Substitutions in a minibinder against a cupin domain-containing protein

The target was a cupin domain-containing protein from a Deltaproteobacteria bacterium.

Target sequence: MISTFVWAQGLKTQPRRVSKALRKKRFSREVFMAAKVVKEEERSFEPVEWGRTKNLFGPKSGGAEFLKINITEYAVGSGHRLHKHPGQEEVIFILDGEGVTLTDKGDVPVGPGSCIFVPAGEDHATFNVLKDKPLKALIIKSPPDEAK

Starting binder sequence: MTKEEVKEAYKEIQVEFYRKLNKLVGGSDGKDDKEDKKKFAKYMKKMQKIIEEFLKEKGADNLTAEDLEELARRLEEVIEEAKQ

All structures and effects on binding were computed, and none was measured in the laboratory.

The first design changed Y to I at position 18, F to S at position 40 and M to F at position 47, and underperformed in silico against the starting binder, the initial reference. In the binder's first helix, Y18 had lain against target G79, H80, L102 and A125 to F127, hydrogen bonding to the H80 and T126 backbone. The smaller I18 reached only L102 and F127. In the second helix, S40 gained a hydrogen bond to target R81 but lost H80, while position 47 shifted from target F127 to G77. Lost aromatic coverage may explain the decline.

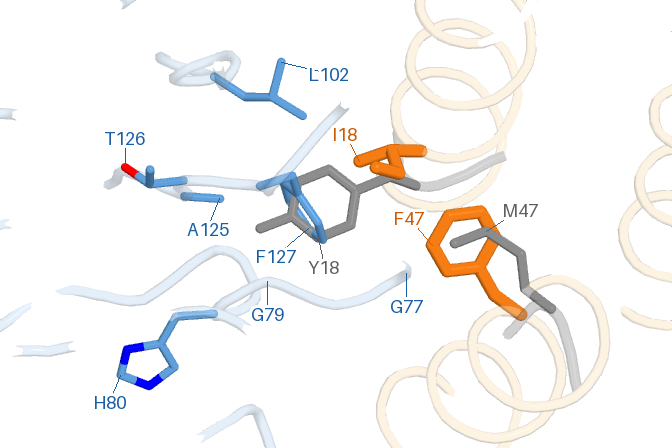
Y to I at 18 and M to F at 47 near target G77, L102 and F127, with old side chains gray, new ones orange and target residues blue. Throughout, dashed lines are the polar contacts of just the one model drawn; the text counts only contacts that most of the models share.

Substituting F to W at position 40 and A to V at position 41 was predicted to diminish binding. W40 still met target H80 and R81, and V41 still met target E49. The added bulk found no new partners, and the contacts did not explain the loss.

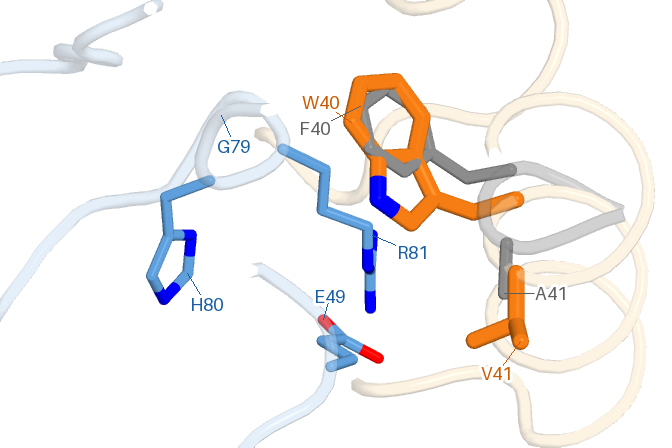
F to W at 40 and A to V at 41, with target E49, H80 and R81.

With K to M at position 7 and N to T at position 22, predicted affinity decreased. M7 gained a contact with target K131, but N22 had rested against target L82 and hydrogen bonded to its backbone. T22 merely grazed target L102 and F127, probably being too short to replace that bond.

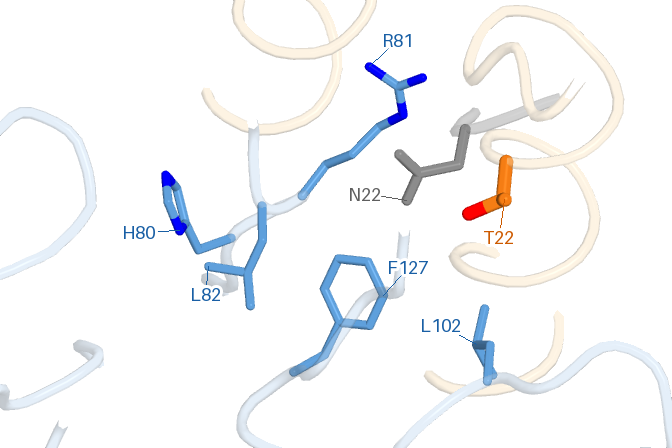
N to T at 22, with target L82, L102 and F127.

The next design combined Y to F at position 18, D to N at position 32 and F to W at position 40, and was predicted to be harmless but no better, so the reference stayed. Without the hydroxyl, F18 made no hydrogen bonds and touched only target S78 and F127. W40 added target F127 to its contacts, possibly compensating, while loop position 32 had no steady partner before or after.

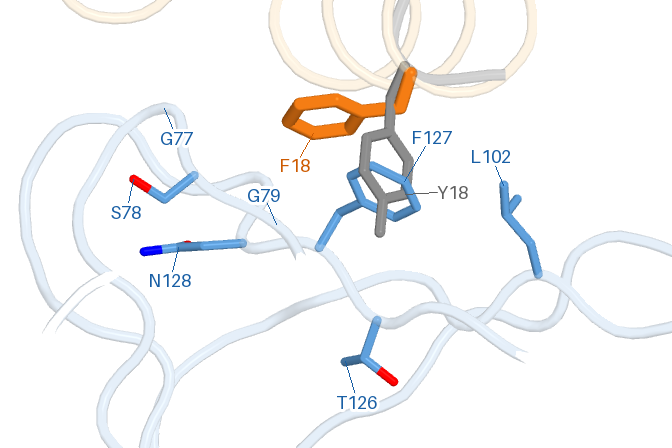
Y to F at 18, with target S78, L102, T126 and F127.

Changing G to E at position 26 and Q to K at position 48 was predicted to be harmful. Binder Q48 had sat against target G77, hydrogen bonding to S78 and the V76 backbone, whereas K48 only brushed this loop. An amide can both donate and accept hydrogen bonds, which may suit the site better than lysine. In the binder's loop, E26 lost glycine's faint contact with target R81 and L82.

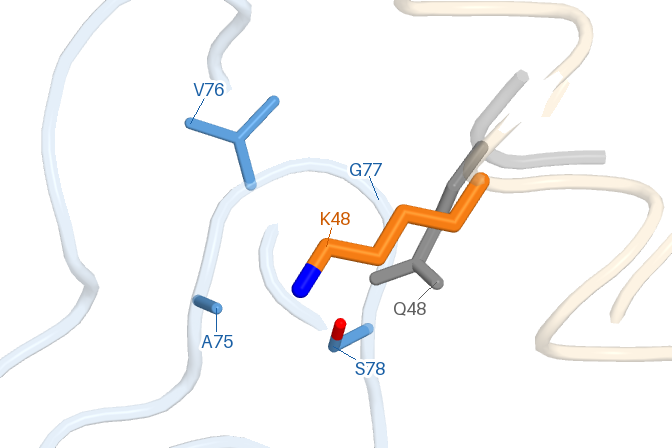
Q to K at 48, with target A75 to S78.

Predicted affinity decreased sharply with R to Q at position 19, Q to I at position 48 and L to I at position 55. The complex could not be modelled reliably, so the new contacts were unknown. Neutral Q19 could not keep the salt bridge to target D107, nor could the I48 side chain hydrogen bond to the target loop. L55 had touched target K131.

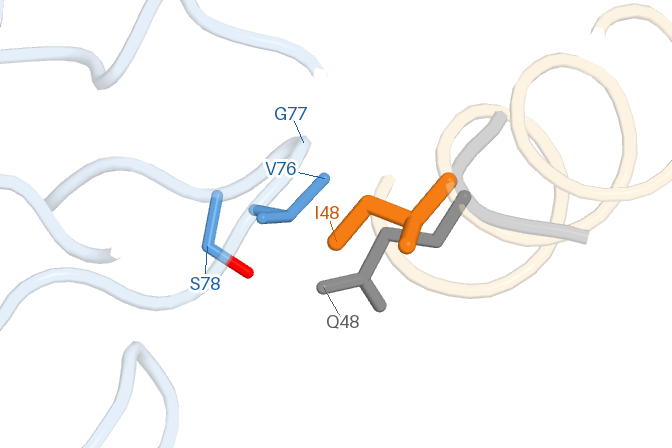
Q to I at 48, laid onto the reference pose beside target V76, G77 and S78.

A lone substitution, K to D at position 7, was predicted to boost binding. Binder K7 had lacked a steady partner, whereas D7 formed a salt bridge with target K131. Placing a negative charge near that lysine was the likely benefit, and this design became the reference.

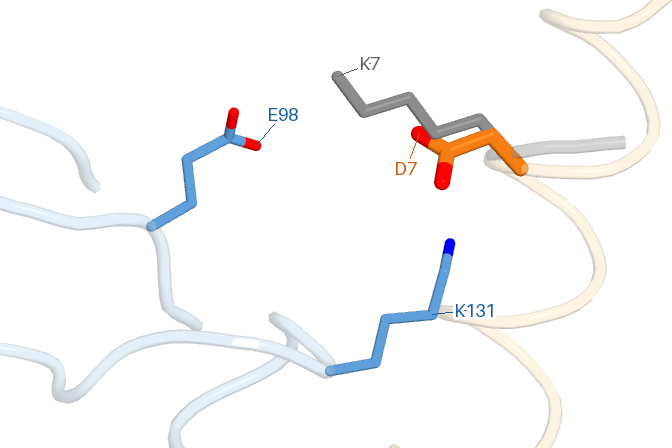
K to D at 7, with target E98 and K131.

A design with Y to F at position 10, K to F at position 11 and N to Q at position 22 underperformed badly in silico, and its placement on the target was uncertain. In the reference, Y10 had touched target K131, K11 had paired with target E98, and N22 had bonded to the target L82 backbone. Losing the charge at 11 or lengthening the amide at 22 could have been responsible.

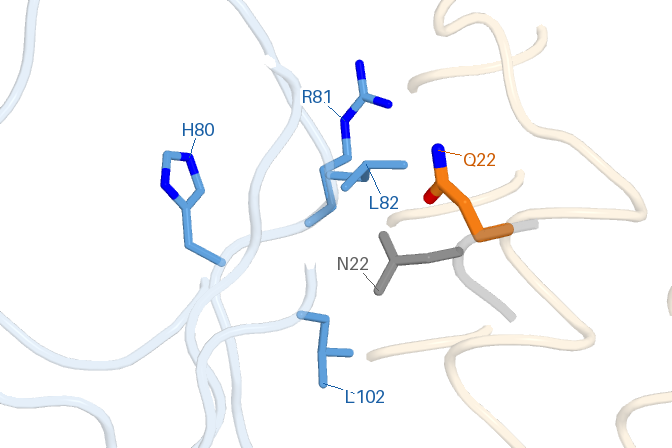
N to Q at 22, with target H80, R81, L82 and L102.

Substituting Y to K at position 18, R to H at position 19 and Q to Y at position 48 was predicted to diminish binding greatly. Again no trustworthy arrangement emerged. The design replaced the central ring, the arginine paired with target D107 and the amide bonded to target G77 and S78 all at once, so no single cause could be assigned.

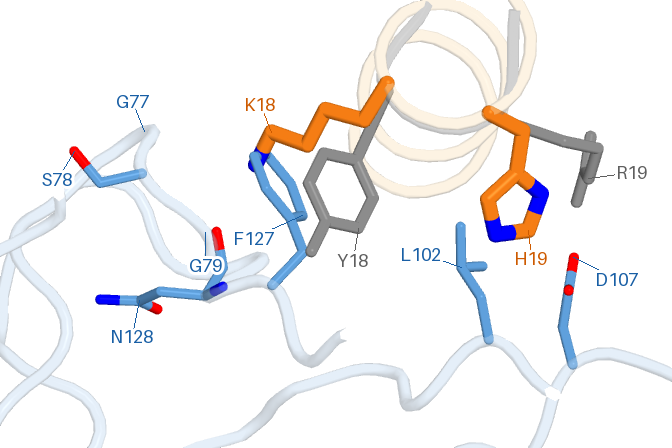
Y to K at 18 and R to H at 19, laid onto the reference pose near target L102, D107 and F127.

R to Q at position 19 with F to Y at position 40 was predicted to be very harmful. Q19 touched target L102 but gave up the D107 salt bridge. Y40 hydrogen bonded to the target R81 backbone and left H80, and binder Y18 traded its bond to the H80 backbone for one to S78. The new hydrogen bonds apparently could not offset the losses.

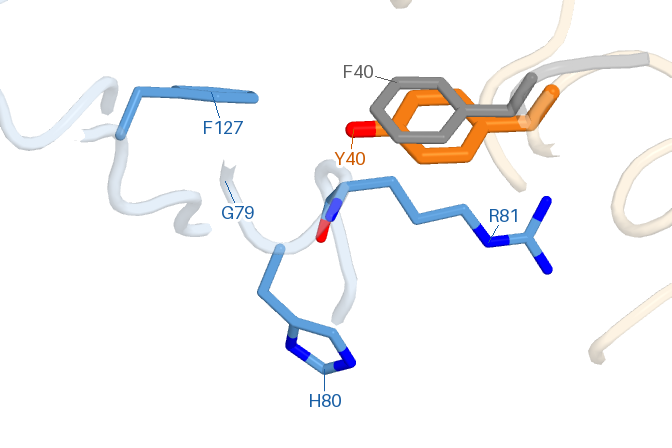
F to Y at 40, with target G79, H80, R81 and F127.

The next design introduced K to I at position 11, V to I at position 15 and L to I at position 55, and predicted affinity decreased steeply. The isoleucines kept the existing contacts with target V129, V100 and K131, respectively. The salt bridge from binder K11 to target E98 disappeared, making it the leading suspect, although the altered shapes may also have mattered.

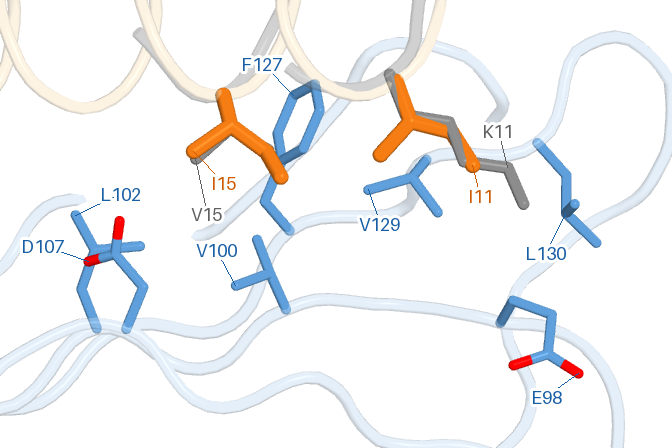
K to I at 11 and V to I at 15, with target E98, V100 and V129.

Together, V to F at position 25 and D to G at position 29 outperformed the reference in silico and were carried forward. Near the end of the first helix, F25 kept valine's backbone hydrogen bond to target R81, and loop position 29 still had no steady partner. The contacts left this gain unexplained.

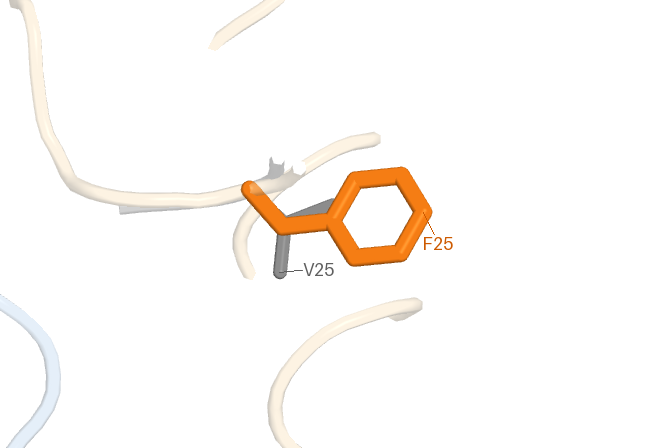
V to F at 25, with no target residue close enough to be drawn.

Changing K to P at position 11 and A to S at position 41 was predicted to diminish binding. P11 stayed against target V129 but could not pair with E98, and proline also tends to disrupt helices. S41, like the alanine before it, only skimmed target E49, so position 11 seemed the likelier cause.

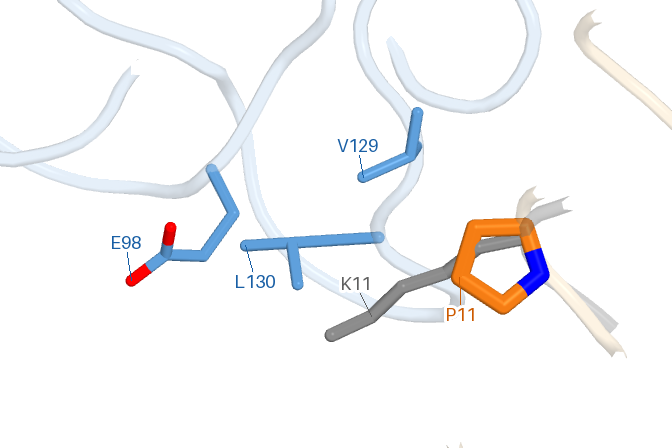
K to P at 11, with target E98, V129 and L130.

With D to Y at position 36 and K to T at position 37, the design underperformed in silico. Binder position 36 remained at the fringe of target R81, while T37 hydrogen bonded to that arginine where lysine had lain against it. These small shifts offered no clear explanation.

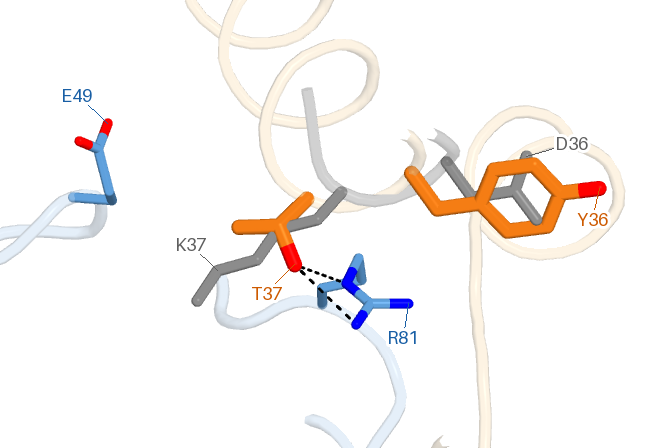
D to Y at 36 and K to T at 37, with target E49 and R81.

The combination of Y to F at position 18, A to E at position 41 and E to L at position 52 was predicted to be helpful and became the reference. F18 lost tyrosine's hydrogen bonds but this time covered the same target surface. L52 made a hydrophobic contact with target V76, where glutamate had had no steady partner, and binder I51 now reached target G77, although M44 lost its contacts. E41 sat near the like charge of target E49. The new nonpolar contacts plausibly outweighed that repulsion, but no substitution was tested alone.

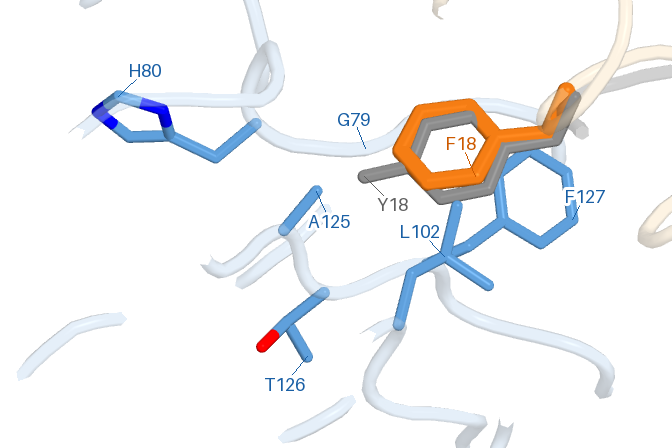
Y to F at 18, with target G79, H80, L102 and A125 to F127.

Predicted affinity decreased with Q to I at position 14 and F to W at position 18. I14 touched target F127 and V129 but lost glutamine's hydrogen bond to the V129 backbone. W18 reached target S78 while leaving H80, L102, A125 and T126, suggesting that the larger ring fitted the site poorly.

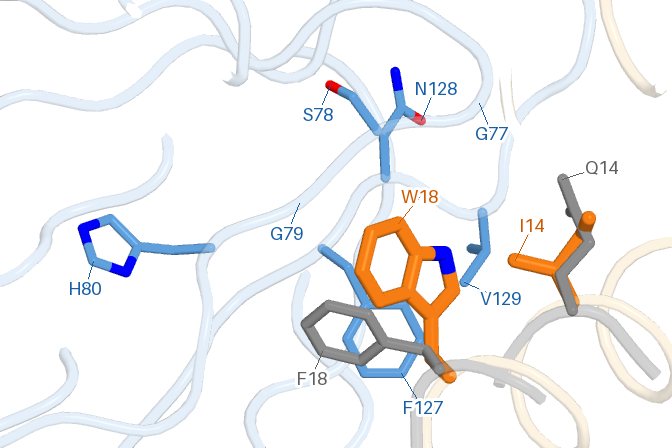
Q to I at 14 and F to W at 18, with target S78, G79, F127 and V129.

The best design overall carried D7, F18, F25, G29, E41 and L52, and far outperformed the starting binder in silico, with a confidently modelled interface.

Its sequence was: MTKEEVDEAYKEIQVEFFRKLNKLFGGSGGKDDKEDKKKFEKYMKKMQKIILEFLKEKGADNLTAEDLEELARRLEEVIEEAKQ

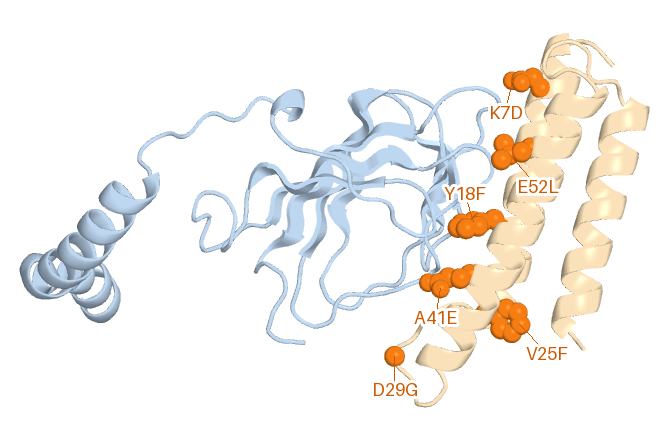
The whole final complex, with the target pale blue, the binder pale orange and side chains that differ from the start as orange spheres.

Against this target, the predictions favored F or Y at binder position 18, covering the surface around target L102 and F127. They favored complementary charges along the first helix, with D7 facing target K131, K11 facing E98 and R19 facing D107. Amides suited binder positions 14, 22 and 48, where they bonded to the backbone of target V129, L82 and V76. In the second helix, the best design kept F40 against target R81 and placed the nonpolar L52 against target V76.

The predictions argued against removing the positive charges at 11 and 19, replacing those amides, or putting I, K or W at 18. Only D7 was tested alone, so the other preferences remained inferences from combined substitutions.